Student: The target is an exonuclease domain-containing protein: MAKEILIIDIETTNFLKEGGSIVEVGMVALDLESGVTKIIFDSLCREKILTGRHREPPFGWIFKNSDLTVEEVREAPDFDSLRAEIQSIINAYPLGATAYNRSFDFDFLESRSLSFPKKLPCPMLLCTDICKIPSPYRYKDYKWPKVEEAWDYFFPDHPYDEKHRGADDALHEAKIVYELYKQGQFVV

The starting minibinder is: MKFTEKEKKEYQKLFDKFLDIYEEYVLYYGLEKVTEEQIRHILKKYFSNPRAIEFIFEMFIELI

A model of the two together, with the target as the first chain:
């Protein structure tokens, strides 16, 4: 079988600690030999019934900063109905999985009873010292790069405006991972 | 507020954890500016020791 790893992106209404809900899951396979990426999973999901109040703080960010609507999430499959398929996909990639800002996505998914047999390094943390974007604050030299900023570092002639949508973000994140891998910075 | 040397050493580790937590909020919300209300909200959400919270707040406010 090809040498493939899984890149996961979720979209949420807020942080786990802030009571956020998962509203979208995207998963992309990255072929480490060719750099080819393909979407393996792409679904909206619902963990609770959202109302018009979810357009407002503290849960409204995703609906104001992407093309997702509360109505679309209300019509999505229950997360519980997707869990077994998501876990089966994770288990199908024995070389491992990661996410851009891995702890955010994996903490959410683990809190929903998913597990990761093999966790690969966090691309965002690897990119921090590579991209060297100055922090606006005195407490650190380099900020954690957003996906768009890491993308601009590796692909300056191909600008990308982050859509905050699971599979699309995961595709772009996978290409960043491949660049890190080619440079010997991402160890599988 | 005055802190013992033992407290400063212990609370420095908590301050380092707070900096990562704060960076998560910056990343998620795209924050350009910080309010004292938001700093205190985050501190109360993630930490329980009132002396540690005050140490972290005083240290962080001087860095932003």
């Amino acid at each position: 079988m090809a040498k493939e790893i899984l890149i996961i992106d979720i979209e949420t209404t807020n942080f786990l600690k802030e009571g956020g809900s998962i509203v979208e899951v995207g998963m992309v396979a990255l072929d480490l030999e060719s750099g080819v990426t393909k979407i393996i999973f792409d679904s909206l999901c619902r963990e609770k019934i959202l109302t018009g109040r979810h357009r407002e703080p503290p849960f409204g960010w995703i609906f104001k900063n992407s093309d997702l609507t509360v109505e679309e999430v209300r019509e999505a499959p229950d997360f519980d109905s997707l869990r077994a398929e998501i876990q089966s996909i994770i288990n199908a990639y024995p070389l491992g999985a990661t996410a851009y800002n891995r702890s955010f996505d994996f903490d959410f998914l683990e809190s929903r009873s998913l597990s990761f047999p093999k966790k690969l390094p966090c691309p965002m943390l690897l990119c921090t010292d590579i991209c060297k974007i100055p922090s606006p604050y005195r407490y650190k030299d380099y900020k954690w790069p957003k996906v768009e900023e890491a993308w601009d570092y590796f692909f300056p002639d191909h600008p990308y405006d982050e859509k905050h949508r699971g599979a699309d973000d995961a595709l772009h994140e996978a290409k960043i991972v491949y660049e890190l891998y080619k440079q010997g910075q991402f160890v599988v | 507020m005055k802190f013992t040397e033992k407290e400063k050493k212990e609370y420095q580790k908590l301050f380092d954890k707070f900096l990562d937590i704060y960076e998560e909020y910056v990343l998620y919300y795209g924050l350009e500016k910080v309010t004292e209300e938001q700093i205190r909200h985050i501190l109360k959400k993630y930490f329980s020791n009132p002396r540690a919270i005050e140490f972290i707040f005083e240290m962080f406010i001087e860095l932003i």

All structures and binding effects here are computed, not measured. In the first trial, is the binder change E23F/Y29V harmful or helpful?

Tutor: Very harmful, by prediction, so the starting design stays as the reference, the best so far. The binder's Glu23 forms a salt bridge with target Lys140 and hydrogen bonds to Tyr139 and the Trp144 backbone, while binder Tyr29 hydrogen-bonds to target Asn14. Neither new side chain can make such bonds, which may be why the variant has no reliable placement.

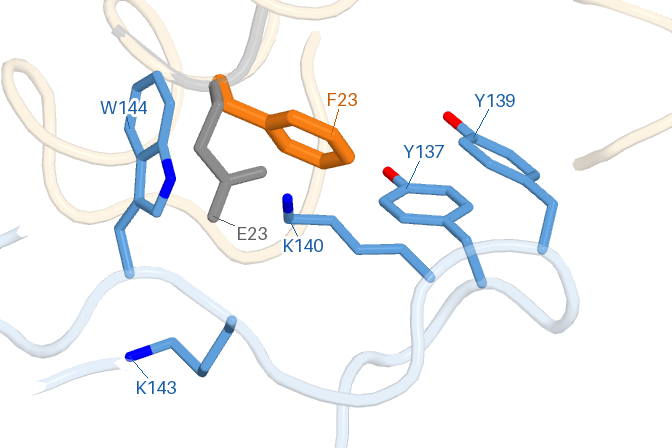
E23F near target Tyr139, Lys140 and Trp144, with the old side chain gray, the new one orange and target residues blue. These views use one predicted model apiece and draw its polar contacts as dashes; the text counts only contacts that most of the models share.

Student: Say whether L19I/Y46D hurts or helps binding.

Tutor: It hurts predicted binding. Binder position 19 still rests on target Tyr139, and Asp46 trades tyrosine's packing against target Lys17 for a salt bridge. Despite a few gains elsewhere, binder Glu23 loses its bond to the target's Trp144 backbone. The new charge pair apparently cannot repay the losses.

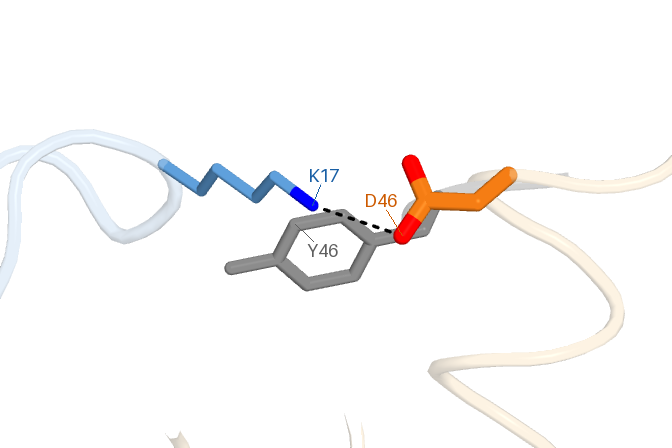
Y46D beside target Lys17.

Student: Tell me what E23I/L63D does to affinity.

Tutor: It lowers computed affinity. Binder Ile23 lies against target Lys140 and Trp144, but without glutamate's polar bonds. Salt bridges appear from binder Asp63 and Asp20 to target Arg138 and Lys140 respectively, yet they seem a poor substitute.

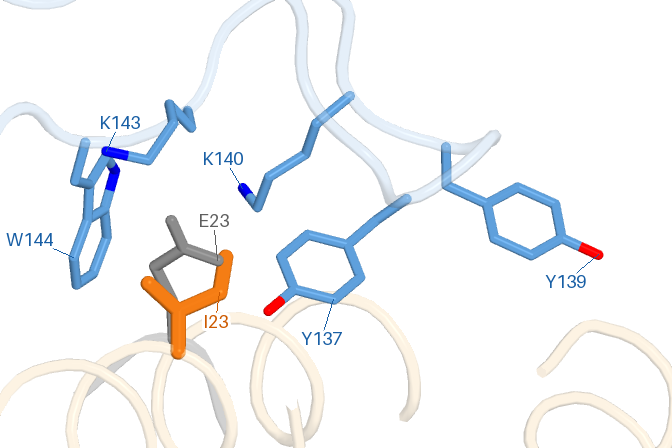
E23I among target Tyr137, Tyr139, Lys140 and Trp144.

Student: If E23W/I64V were the only difference from the reference, would binding remain the same?

Tutor: No, it is predicted to decrease. Tryptophan puts a large neutral ring where binder Glu23 pairs with target Lys140, and valine shortens the binder's last side chain, which leans on target Tyr137. Either could matter, as the new arrangement is too uncertain to read.

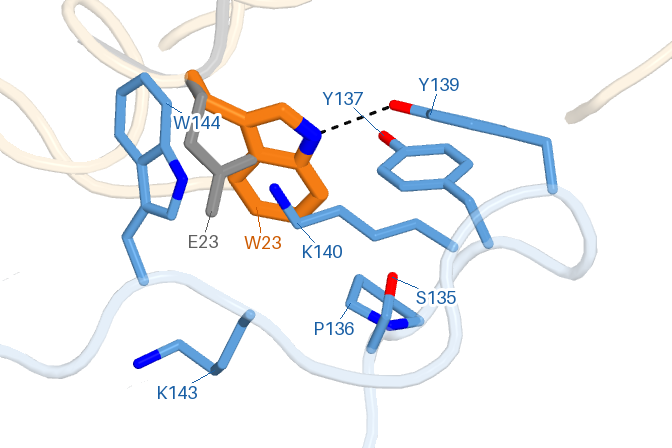
E23W with target Tyr137, Tyr139, Lys140 and Trp144.

Student: Is E24I/Y28F harmful or helpful?

Tutor: Helpful, the predictions suggest, and this becomes the reference. Binder Ile24 keeps contact with target Phe15 and Trp144 but drops the hydrogen bond to Asn101. Binder Phe28 gives up bonds to target Thr12 and Asn14, stays against Phe15 and Trp61, and bonds to Trp61 through its own backbone. Removing a charge from between aromatic rings may help, though neither change is tested alone.

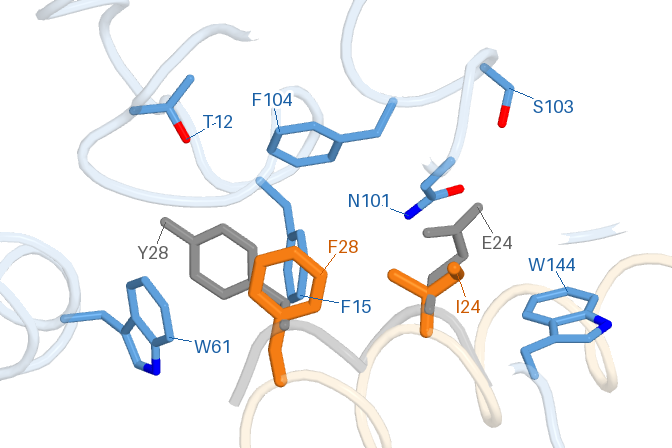
E24I/Y28F with target Thr12, Phe15, Trp61, Asn101 and Trp144.

Student: Does Y25D/H41F hurt or help binding?

Tutor: It hurts badly in the model, leaving no trustworthy complex. In the reference, binder Tyr25 and His41 both hydrogen-bond to target Glu18, and the tyrosine also covers target Phe15. Phenylalanine cannot make that bond, and aspartate would probably repel the glutamate.

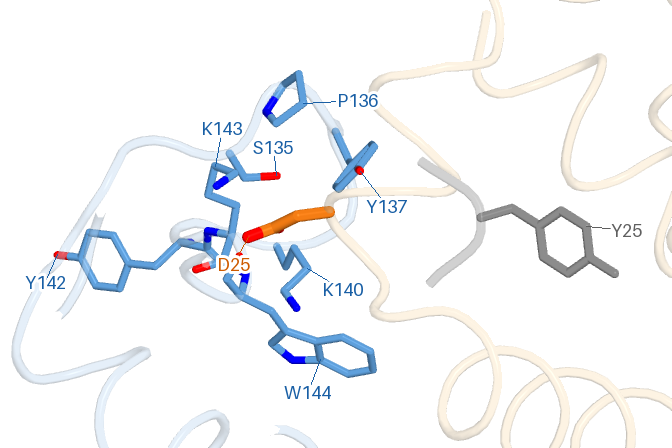
Y25D laid onto the reference's pose, with target Pro136, Tyr137, Lys140 and Trp144 drawn.

Student: What does K45L/L63E do to affinity?

Tutor: It lowers predicted affinity. Binder Leu45 meets target Lys17 and Glu18 just as lysine does. Binder Glu63 stays on target Tyr139 and gains a salt bridge to Arg138, but its backbone no longer bonds to that arginine. Binder Glu23 also loses contact with target Tyr137. Leucine may suit position 63 better than an acid, which is costly to draw out of water.

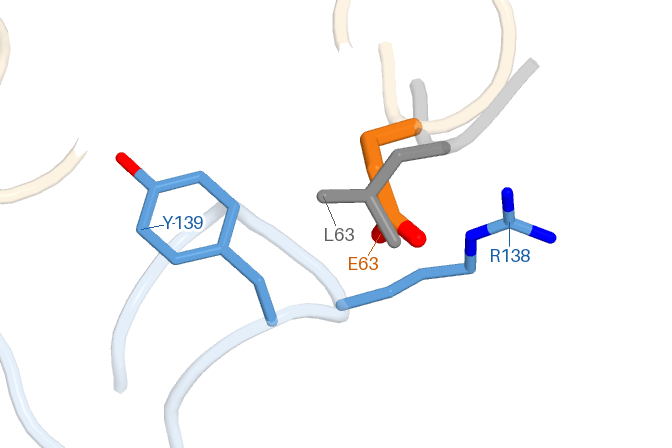
L63E beside target Arg138 and Tyr139.

Student: With E23V/L27Y as the only difference, would binding stay the same?

Tutor: No, it is expected to fall sharply, and no dependable binding position emerges. Valine cannot reproduce binder Glu23's links to target Lys140 and the Trp144 backbone. Tyrosine may also be too bulky where binder Leu27 meets target Lys146.

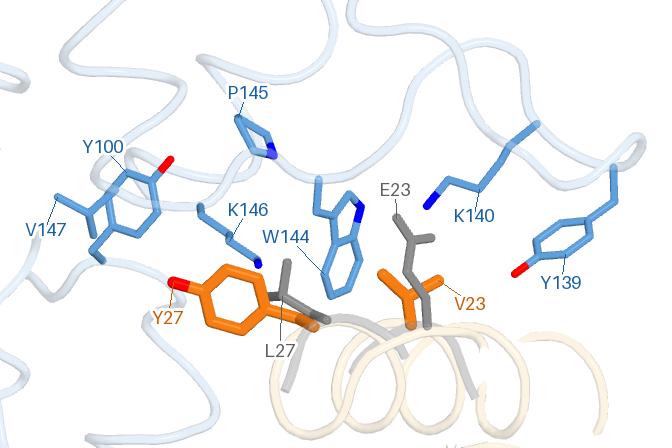
E23V/L27Y near target Lys140, Trp144 and Lys146.

Student: Is Y25F/L31T harmful or helpful?

Tutor: Very harmful, according to the prediction, with no clear fit to inspect. Binder Leu31, in a loop, only grazes target Pro136 and Tyr137, whereas binder Tyr25 donates a hydrogen bond to target Glu18. That makes the missing hydroxyl the likelier cause, although an effect of threonine on the loop cannot be excluded.

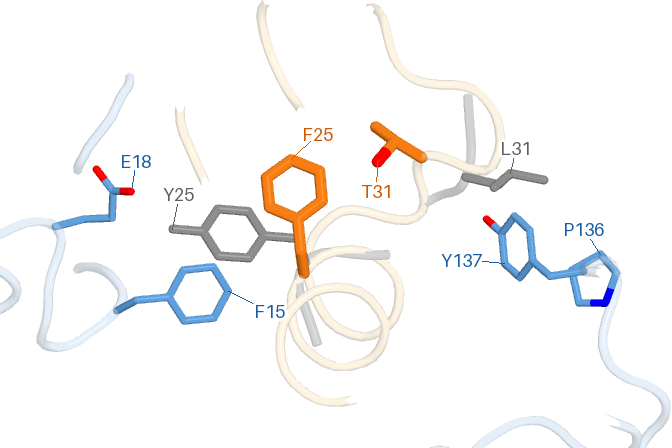
Y25F/L31T with target Phe15, Glu18, Pro136 and Tyr137.

Student: Say whether I24N/K45L hurts or helps.

Tutor: It helps modelled binding, and both changes enter the reference. Binder Asn24 still sits against target Phe15 and Trp144 and restores the hydrogen bond to Asn101 without restoring a charge. Binder Leu45 keeps the same neighbors, and binder Phe60 regains contact with target Tyr139. The neutral amide is a plausible explanation, but leucine may contribute too.

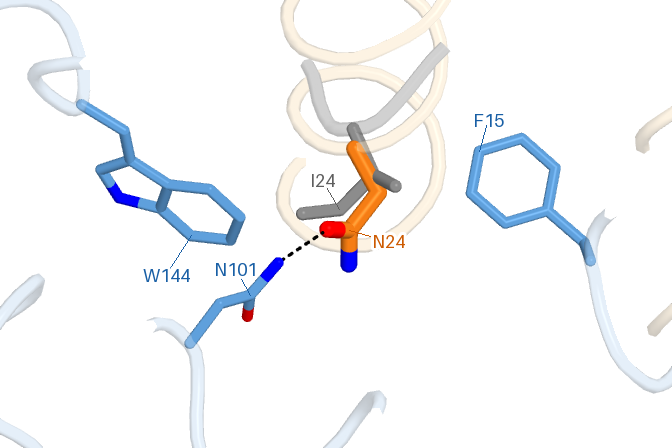
I24N among target Phe15, Asn101 and Trp144.

Student: Tell me what Y22R/E23I does to affinity.

Tutor: It greatly lowers computed affinity. Binder position 22 moves from target Tyr139 to a hydrogen bond with Tyr137, while binder Ile23 loses hold of target Lys140 and Trp144. The bond from binder Asn24 to target Asn101 also goes, suggesting a wider disturbance. Binder Asp20 picks up the lysine, again without rescuing the design.

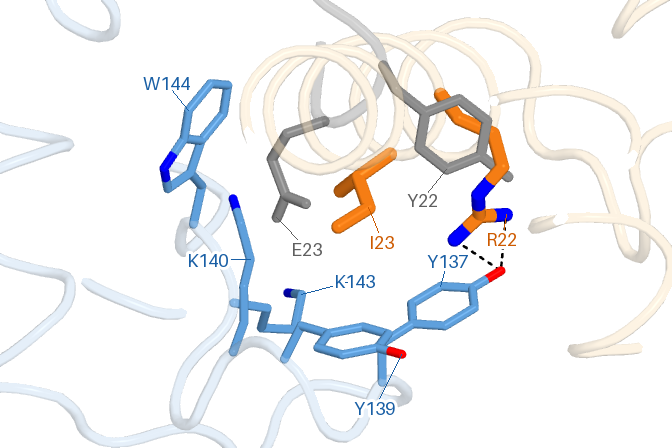
Y22R/E23I near target Tyr137, Tyr139, Lys140 and Trp144.

Student: If N24Q/L31D were the only difference, would binding remain the same?

Tutor: Yes, roughly, by prediction, so the reference stands. Binder Gln24 matches asparagine's contacts with target Phe15, Trp144 and Asn101, so either amide seems to fit. Binder Asp31 loses leucine's faint touch on target Tyr137. Binder Val26 and Tyr29 also part from target Tyr137 and Trp61 respectively, at little apparent net cost.

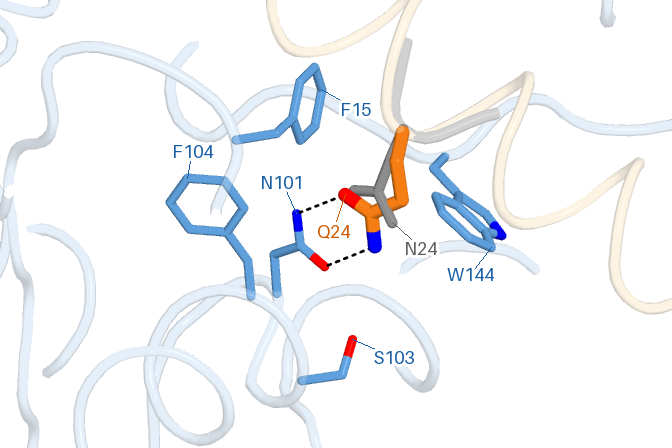
N24Q with target Phe15, Asn101 and Trp144.

Student: Is F28Y/F60M harmful or helpful?

Tutor: Helpful, as modelled, and it becomes the reference. Binder Tyr28 keeps target Phe15 and the backbone bond to Trp61, but its ring now lies against Phe104 instead of Trp61. Binder Met60 only brushes target Tyr139, and binder Leu31 settles onto target Pro136. Tyrosine's original bonds to target Thr12 and Asn14 do not return, so the gain may come from altered packing, through either change.

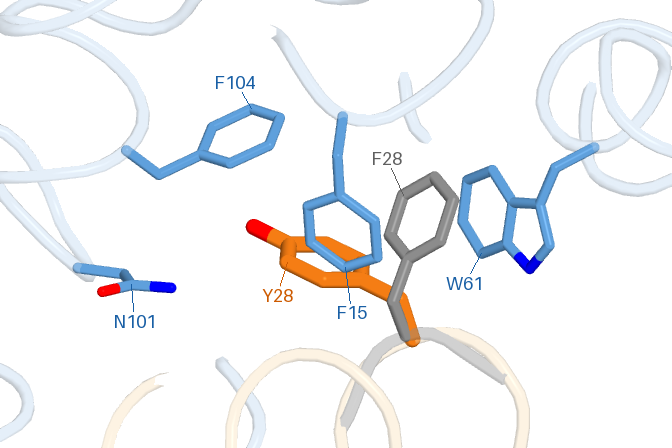
F28Y among target Phe15, Trp61, Asn101 and Phe104.

Student: Does L14I/M60I hurt or help?

Tutor: Neither, in the prediction, so these changes are not kept. Binder position 14 makes no lasting target contact with either residue. Binder Ile60 sits more firmly on target Tyr139, and binder Leu63 gains a bond between its backbone and that of target Arg138. The contacts don't explain why this brings no benefit.

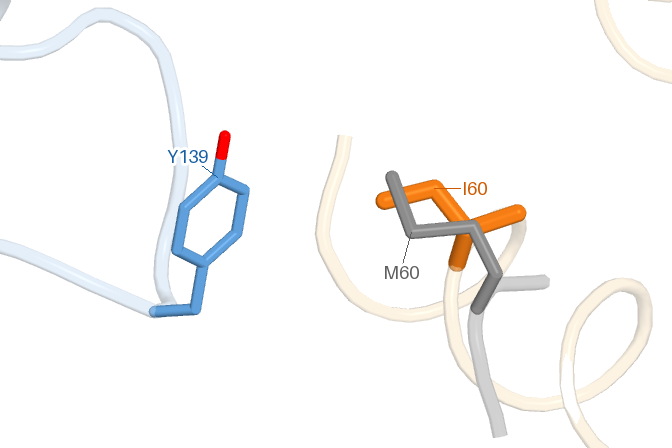
M60I beside target Tyr139.

Student: What does Y25E/V26K do to affinity?

Tutor: It lowers predicted affinity steeply, and the binder's placement becomes uncertain. Glutamate removes the ring on target Phe15 and would bring a like charge toward target Glu18. Lysine puts a long, charged chain where binder Val26 nestles against target Tyr137. Both look like mismatches.

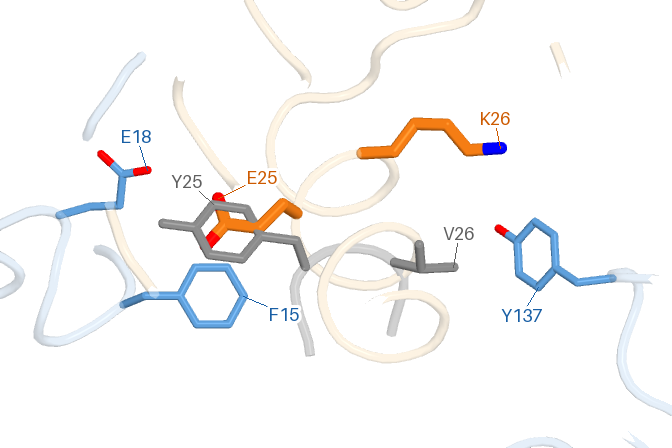
Y25E/V26K with target Phe15, Glu18 and Tyr137.

Student: Would binding remain the same with only D20N/L45E?

Tutor: No, it is computed to decrease. Binder Asn20 stays against target Trp144, but binder Glu45 hardly reaches target Lys17, whereas leucine lies along both Lys17 and Glu18. Lost packing and repulsion from that target glutamate are plausible causes.

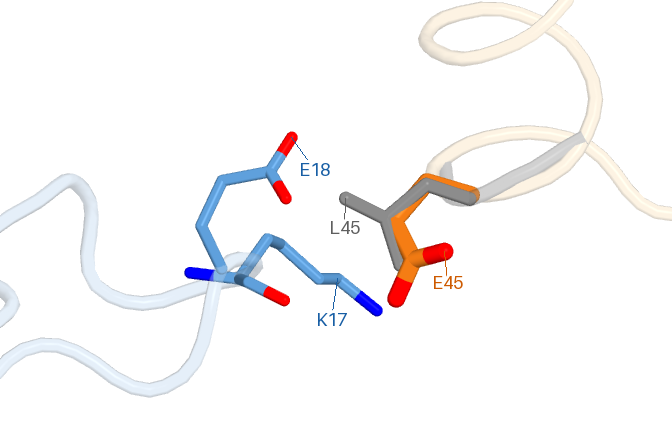
L45E near target Lys17 and Glu18.

Student: Is Y29H/H41Y harmful or helpful?

Tutor: Harmful, the model suggests. Binder His29 retains contact with target Phe15 and Trp61 but loses the hydrogen bond to Asn14, perhaps because it is shorter. Binder Tyr41 preserves the bond to target Glu18. Packing also slips elsewhere, between binder Glu23, Tyr25 and Leu31 and target Lys140, Glu18 and Pro136 respectively.

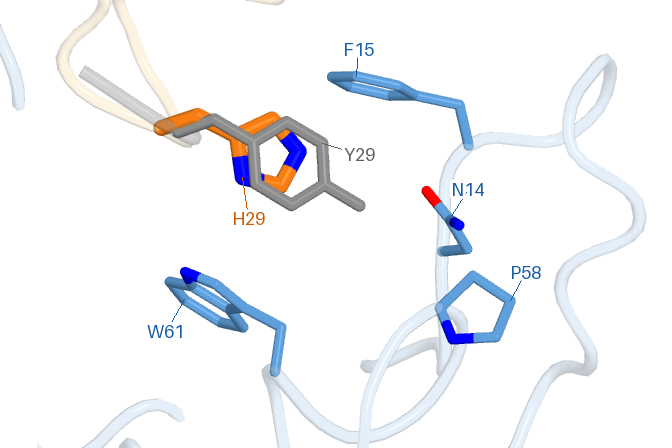
Y29H with target Asn14, Phe15, Pro58 and Trp61.

Student: Which design comes out best overall?

Tutor: The reference reached with F28Y/F60M, which is predicted to bind far better than the start and has a confidently modelled interface. Position 28 is back to tyrosine, so the net changes are E24N/K45L/F60M.

Its sequence is: MKFTEKEKKEYQKLFDKFLDIYENYVLYYGLEKVTEEQIRHILKLYFSNPRAIEFIFEMMIELI

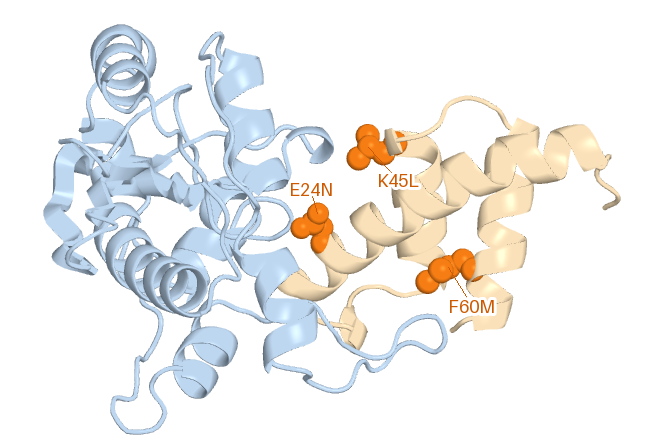
The whole final complex, with the target pale blue, the binder pale orange and side chains that differ from the start as orange spheres.

Student: What does this target want from a binder?

Tutor: The predictions favor an interface carried mainly by the binder's first helix, though paired changes make each residue's role an inference. They favor glutamate at binder position 23, to hold target Lys140 and the Trp144 backbone, and a neutral amide at 24, to reach target Asn101 beside Phe15 and Trp144. Binder tyrosines at 25, 28 and 29 gather around target Phe15, with the first bonding to Glu18, the second resting on Phe104 and the third bonding to Asn14.

On the binder's other helices, they favor a hydrogen-bond donor at 41 for target Glu18, leucine at 45 along target Lys17 and Glu18, and leucine at 63 on target Tyr139. Binder position 60 appears to accept different hydrophobic side chains.

They argue against hydrophobic replacements for binder Glu23, against losing Tyr25, and against acids at 45, 46 or 63, even where an acid gains a salt bridge.